# Nanobody design against a STAS domain-containing protein

The target is a STAS domain-containing protein from Actinoplanes.

Target sequence: MQHHQEELTISAEETGLREVLVRISGELDIRTSSALLGALGTMLADDDVLLLRLDLSDVRFCDHAGLRALHALGEAAGPDRVRIVAAHSSVDTILRLCRIPAFLGHTPPNGDLPGPFGRPRAGVAERSREGT

Starting nanobody: EVQLVESGGGVVQPGGSLRLSCAASGFTVSSYVMYWYRQAAGIERELIAAIAVDGTTEYVDSVKGRFTISRDNSENTMYLQMNSLRAEDTGLYYCARREFIISGNHVRKGYIWGQGTLVTVSS

Here is the predicted structure of the unmutated complex.
């Protein structure tokens, strides 16, 4: 069986006027960043695309290299061209570890209490404690 | 198979009105951003109106206030109501849907076009 390349998948649909929703799933790291940047960069180069909205709710792993790739994309694209509209807890965790309070229009929930000693359960962080 | 068929074009005097239809098959019009383009002779196709999934519309300045894009979900059809027509509105009118096809790091933009319907505004 080859599970070999479920590392990152990307799909896109046009959902608003000159806006494309990009759904990204899998792992975002040094191994997968180049393909992601290539696809997103091509879409941003299209004159009919003014905004990429990134749905990262299925990015189950993200590290610092993954974040740097998205940052570089946002910087190269310019203001208001790339926006994260949803994020998996793995993305929120790396943003918090890097002390980034907002990133591409996304603000991780502050209600993530246990910090480095406890892991929030998937889907649980919101149940209680929307304490943000 | 996805198809778009435009109809409703014709000859009209300046100041007149026409309503174009874009009948879709193979997909649901209200689930996609849909466009009207027009093409005058010797010129590239020009985007003139768009309607997003949430119903938000946008128009090129030369048609604002005169043209209205709408859709009827029960007939799976998009419309362009054209009022106060001018000679420069003469051309072939197309409805379209755009798509993005991603394979690895490659992205291609494609269009699904209808065959077009001719509008002639002449005195």

All structures and binding changes here are computed predictions, not measurements.

## The CDR2 and CDR3 loops

Step 1 changes binder Glu58 to Pro and Ile102 to Val (numbering is sequential along each chain, not an antibody scheme). Glu58 rests on target Leu17 and forms a salt bridge with target Arg18, while Ile102 lies against target Ile10 and Ser11. Our model suggests that the pair leaves recognition of the target about the same, so the starting design remains the running best. The contacts with Arg18 and Ser11 disappear, but binder Tyr32 gains a hydrogen bond to target Glu13, which may compensate.

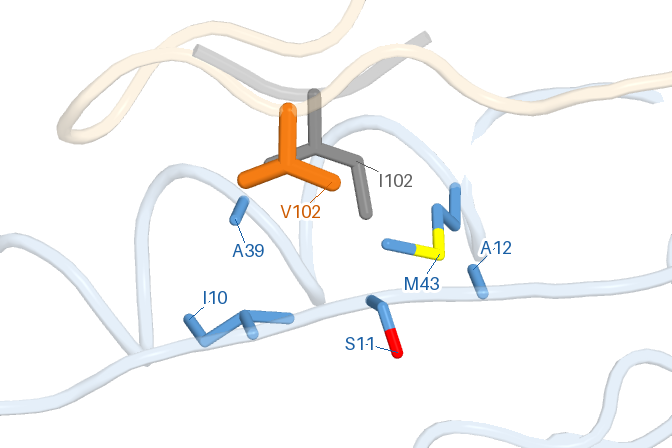
Ile102 to Val, with the old side chain in gray, the new one in orange, and target residues including Ile10 and Ser11 in blue. In every panel, a dashed line is a polar contact in that particular model; the discussion ignores those that don't recur across predictions.

Step 2 changes binder Phe100 to Tyr and Asn105 to Ala. Phe100 sits in a hydrophobic patch of target Ala12, Val20, Met43 and Val49, and Asn105 meets the target helix at Ala35 and Gly38. Swapping in both residues is predicted to make a stronger binder, which becomes the running best. Tyr100 keeps the patch except for Val49. Ala105 keeps its helix contacts and adds a backbone hydrogen bond with target Ala39, perhaps because a small side chain lets the loop come closer. This step alone cannot divide the credit.

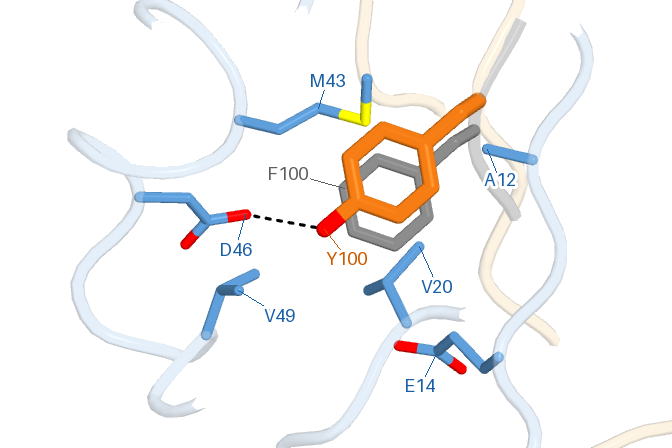
Phe100 to Tyr, near target Ala12, Val20, Met43 and Val49.

Step 3 changes binder Val107 to Tyr and Lys109 to Phe. Val107 nestles against target Ala39, Thr42 and Met43, and Lys109 forms salt bridges with target Asp46 and Asp48. Given these changes, the variant is expected to fall far short of the running best in binding, and both are dropped. The model cannot place this variant reliably. Plausibly, one ring crowds the helix while the other removes a charge suited to the acidic loop.

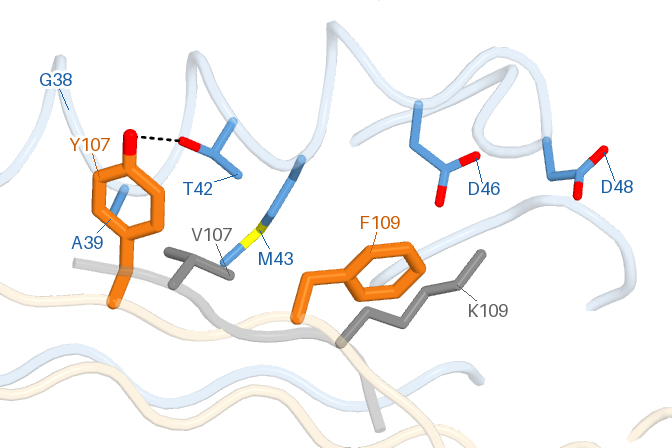
Val107 to Tyr and Lys109 to Phe, near target Ala39, Thr42, Met43, Asp46 and Asp48.

## The target strand from Ile10 to Gly16 and its neighbors

Step 4 changes binder Tyr35 to His and Ala52 to Gln. Tyr35 lies against target Glu14 and hydrogen bonds to it, while Ala52 touches target Gly16 and Leu17. The predicted change in binding is a large decrease, so neither is kept. Both new residues only graze those partners, and binder Glu58 loses its salt bridge to target Arg18. Histidine may be too short to replace tyrosine, and glutamine too large for the space at Gly16.

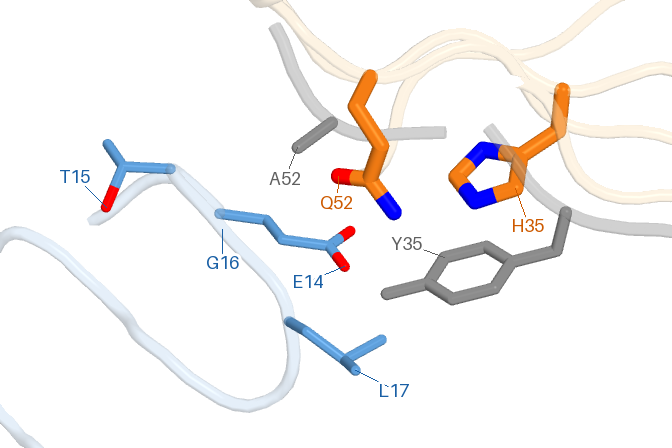
Ala52 to Gln and Tyr35 to His, beside target Glu14, Thr15, Gly16 and Leu17.

Step 5 changes binder Val33 to His in CDR1, where valine lies along target Glu14, Thr15 and Gly16. The mutation severely compromises predicted affinity, and valine stays. No dependable bound arrangement emerges. A compact, nonpolar side chain probably fits against this strand in a way that a larger, polar ring cannot.

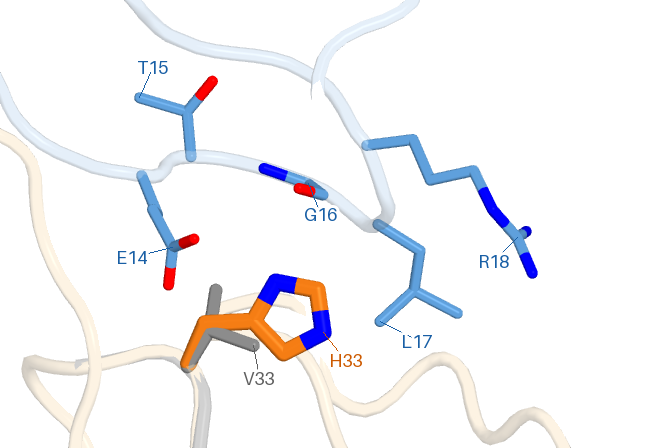
Val33 to His, with the variant laid onto the earlier design's pose, beside target Glu14 through Arg18.

Step 6 changes binder Ile102 to Pro and Tyr111 to Thr. Ile102 touches target Ile10 and Ser11, whereas Tyr111 has no consistent target partner in the running best. Once both changes are made, the binder is expected to grip far more loosely, and they are discarded. Pro102 only brushes Ile10, and Thr111 finds no lasting contact. Binder Ala105 also leaves target Ala35 and Gly38, and binder Glu58 leaves target Leu17. Proline may distort CDR3, though the loss of Tyr111 could also unsettle the loop.

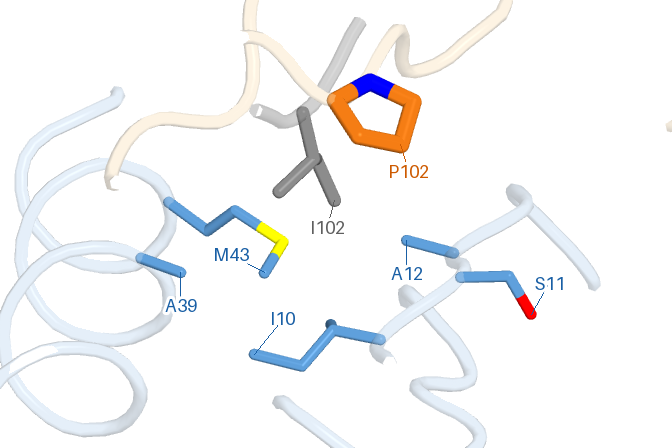
Ile102 to Pro, near target Ile10, Ser11 and Ala12.

Step 7 changes binder Ala50 to Phe in CDR2, where alanine hardly reaches target Leu17. Our model suggests that this hinders recognition of the target, so alanine stays. Phe50 does settle against Leu17, and binder Ile102 gains target Met43. However, binder Ala52 and Glu58 both lose Leu17, and the salt bridge to target Arg18 breaks. The ring appears to win its contact by displacing its neighbors.

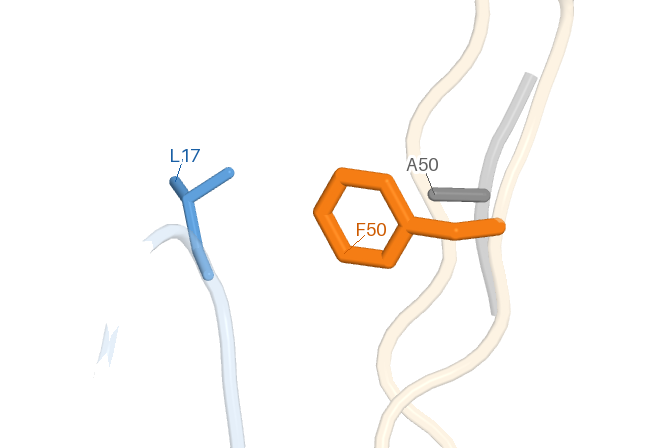
Ala50 to Phe, beside target Leu17.

Step 8 changes binder Val33 to His and Tyr100 to Lys. Valine lines target Glu14 through Gly16, and tyrosine covers target Ala12, Val20 and Met43. Swapping in this pair is predicted to leave a much weaker binder, and the running best stands. The variant's position on the target is uncertain. His33 is already damaging alone, so the effect of lysine cannot be separated, although a charge seems ill suited to a hydrophobic patch.

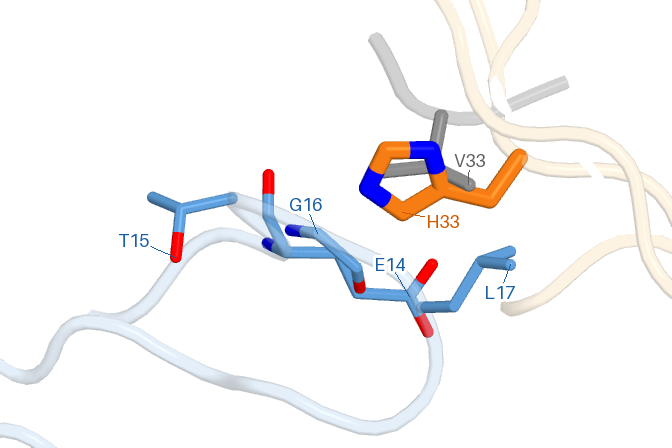
Val33 to His, beside target Glu14, Thr15, Gly16 and Leu17.

## CDR3 across the strand, helix and acidic loop

Step 9 changes only binder Tyr100 to Met, replacing the ring that spans target Ala12, Val20 and Met43. Given this change, the variant is expected to bind far less well than the running best, and it is dropped. Met100 retains only Ala12, although binder Ile102 picks up target Met43. Hydrophobicity alone seems insufficient here: a broad, rigid ring probably fills the patch better than a flexible chain.

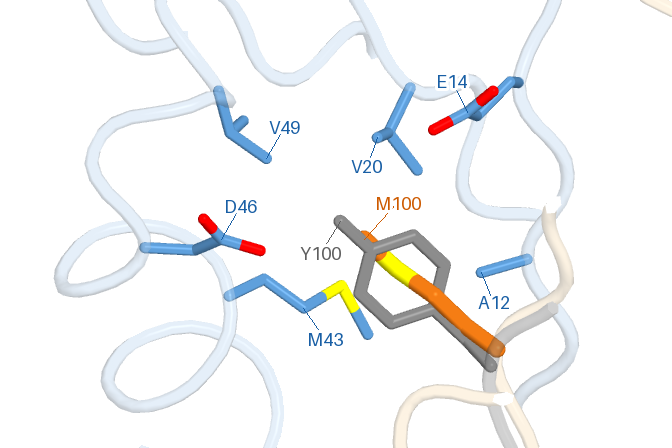
Tyr100 to Met, near target Ala12, Val20 and Met43.

Step 10 changes binder Tyr100 to Asn and Ala105 to Val. Tyr100 occupies the same patch, while Ala105 touches target Ala35 and Gly38 and shares a backbone hydrogen bond with target Ala39. The computed effect on binding is a large decrease, and neither change is kept. The model finds no trustworthy placement. Short, polar asparagine could leave the patch uncovered, and branched valine could crowd the helix.

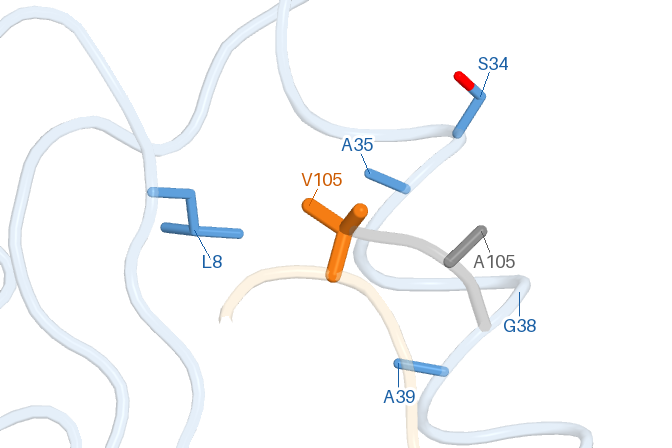
Ala105 to Val, near target Ser34, Ala35, Gly38 and Ala39.

Step 11 changes binder Ile102 to Arg, at the contact with target Ile10 and Ser11. The mutation is predicted to compromise affinity, so isoleucine stays. Arginine retains both partners, but binder Ala105 loses target Ala35 and Gly38, and binder Glu58 loses target Leu17. The long, charged side chain may shift how the binder sits, with the cost appearing elsewhere.

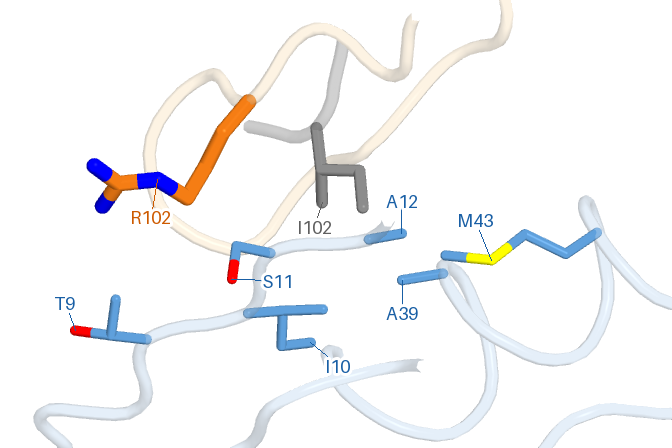
Ile102 to Arg, near target Ile10, Ser11, Ala39 and Met43.

Step 12 changes binder Tyr100 back to Phe and Lys109 to Leu. Tyr100 touches target Ala12, Val20 and Met43, and Lys109 pairs with target Asp46 and Asp48. Once these changes are made, the modelled grip is looser than that of the running best, and both are set aside. Phe100 keeps the same partners, while Leu109 touches Asp46 but cannot form salt bridges. Binder Ile102 gains target Met43, and binder Ala105 loses target Gly38. The missing charge is a plausible cause, but the missing tyrosine hydroxyl may also matter.

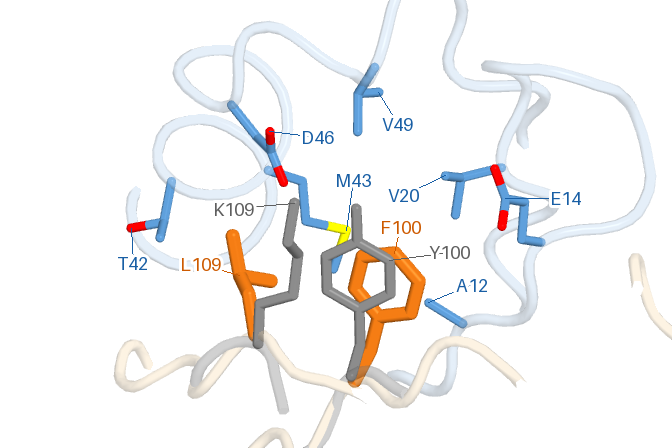
Tyr100 to Phe and Lys109 to Leu, near target Ala12, Val20, Met43 and Asp46.

Step 13 changes binder Arg98 to Ile. Arginine lies against target Glu14 and forms salt bridges with it and with target Asp48. Our model suggests that the change enhances recognition of the target, and Ile98 joins the running best. It makes only glancing contact with Glu14, and binder Lys109 also loses its bridge to Asp48. The contacts do not explain the gain. One possibility is that stripping water from these charged groups costs more than their pairing returns.

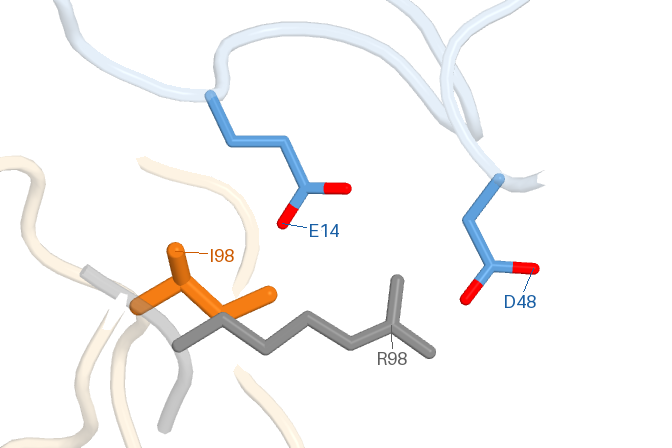
Arg98 to Ile, near target Glu14 and Asp48.

Step 14 changes binder Ala105 back to Asn, where alanine touches target Ala35 and Gly38. Swapping in asparagine is expected to leave a weaker binder, so alanine is retained. Asn105 touches the same residues, and binder Lys109 regains its bridge to target Asp48, so the contacts offer no clear cause. This reversal does isolate position 105 and supports a contribution from alanine in step 2. A methyl group probably suits this small-residue stretch of helix better than a polar amide.

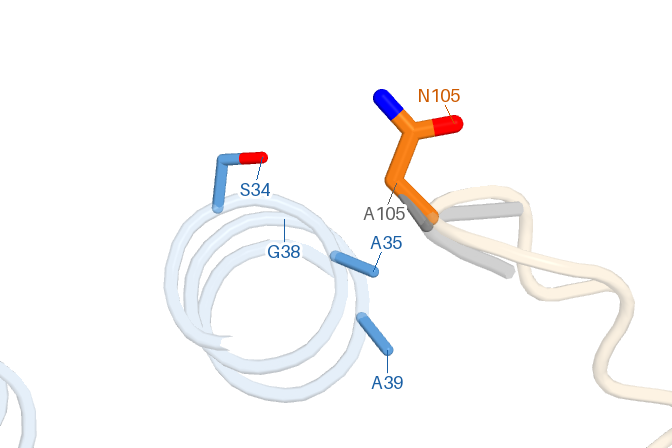
Ala105 to Asn, near target Ser34, Ala35, Gly38 and Ala39.

## CDR2 against target Thr15, Gly16 and Leu17

Step 15 changes binder Ala52 to Leu, where alanine rests on target Gly16 and Leu17. Given leucine here, the variant is expected to trail the running best in binding by a wide margin, and it is dropped. Leu52 keeps only Gly16. The running best's backbone hydrogen bonds from binder Val33 to target Glu14 and from binder Val53 to target Thr15 are lost, as is the contact of binder Thr56 with Leu17. The added bulk likely wedges the backbones apart.

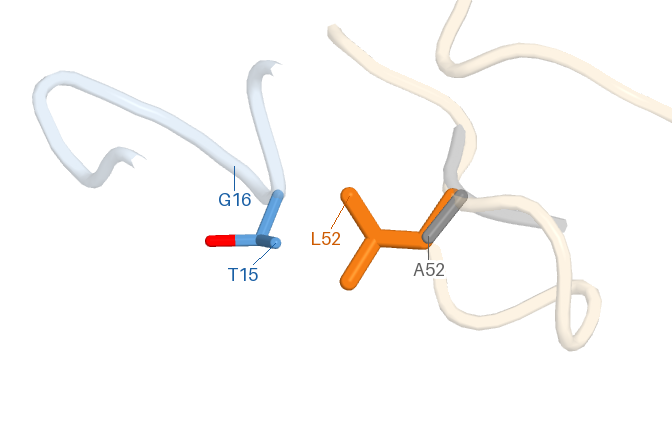
Ala52 to Leu, with the old binder laid onto the new pose, beside target Thr15 and Gly16.

Step 16 changes binder Val53 to Ser. Valine leans on target Thr15 and shares a backbone hydrogen bond with it. The predicted change in binding is an increase, and Ser53 is carried forward. Serine keeps the backbone bond and adds a hydrogen bond to the Thr15 backbone, while binder Val33 gains target Leu17. A small hydroxyl side chain probably helps by satisfying a polar backbone group that valine can only cover.

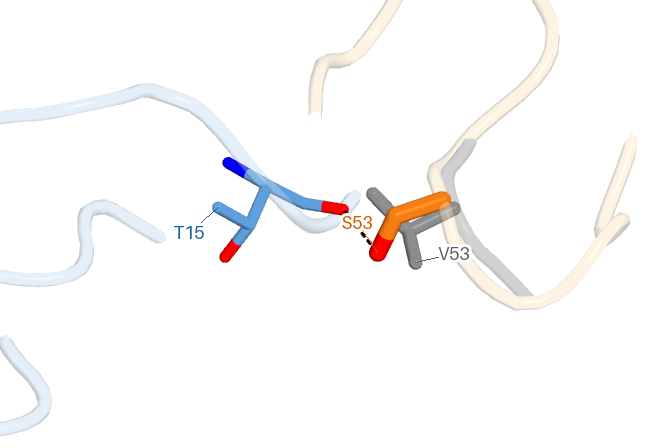
Val53 to Ser, beside target Thr15.

Step 17 changes binder Thr57 to Asn, at a position that only skims target Leu17. The mutation leaves predicted affinity about the same, and the running best keeps threonine. Asn57 is just as marginal a contact, which suggests that neither side chain contributes much.

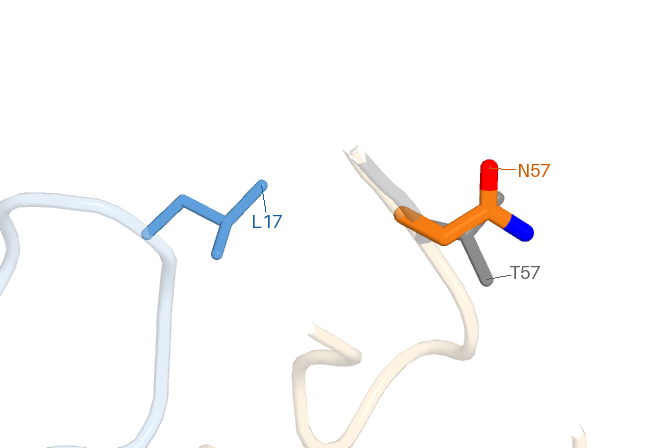
Thr57 to Asn, near target Leu17.

Step 18 changes binder Ala52 to Val, again at the contact with target Gly16 and Leu17. Once this change is made, the binder is predicted to grip far more loosely than the running best, so alanine stays. Valine retains both partners, but binder Ser53 loses its backbone-to-backbone bond with target Thr15, and binder Val33 and Thr56 lose Leu17. Together with leucine and the paired glutamine change, this suggests that there is room for little more than a methyl group.

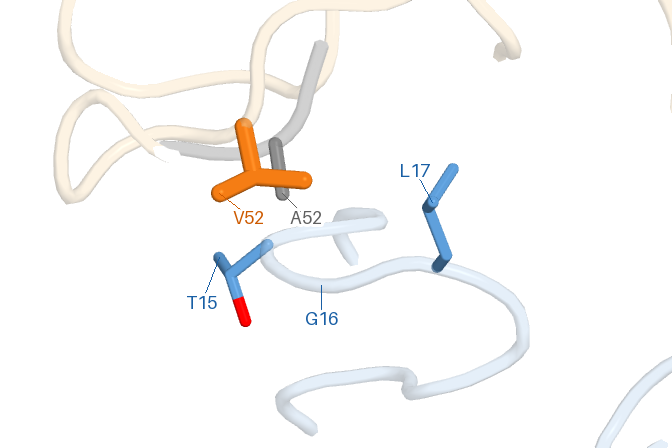
Ala52 to Val, beside target Thr15, Gly16 and Leu17.

## The whole interface

The best design overall carries Val53 to Ser, Arg98 to Ile, Phe100 to Tyr and Asn105 to Ala. It is predicted to bind far better than the starting nanobody, and its interface is modelled with confidence.

Final nanobody: EVQLVESGGGVVQPGGSLRLSCAASGFTVSSYVMYWYRQAAGIERELIAAIASDGTTEYVDSVKGRFTISRDNSENTMYLQMNSLRAEDTGLYYCARIEYIISGAHVRKGYIWGQGTLVTVSS

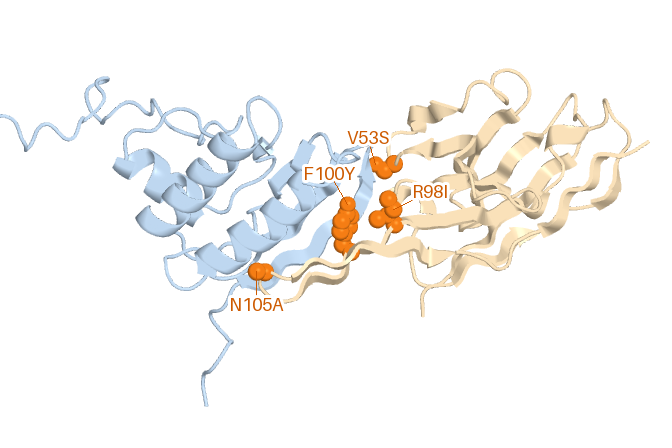
The final complex, with the target in pale blue, the binder in pale orange, and side chains that differ from the start as orange spheres.

Along target Glu14 through Leu17, the predictions favor a close fit that preserves backbone hydrogen bonds. On the binder, that means compact Val33, very small Ala52 and hydrogen-bonding Ser53, with Tyr35 reaching target Glu14 and Thr56 and Glu58 resting on target Leu17. Extra bulk at binder positions 33, 50 and 52 is disfavored, even when it creates a new contact.

In CDR3, the predictions favor an aromatic ring at position 100 over target Ala12, Val20 and Met43, an aliphatic side chain at 102, and alanine at 105 against the helix. Binder Val107 and Lys109, the latter paired with target Asp46, look worth keeping, although they are only tested in paired changes. Salt bridges need judging individually, since isoleucine is favored over arginine at 98. The changes to avoid are those that remove the ring at 100, put a long charged side chain at 102, or push the binder's backbone away from the target strand.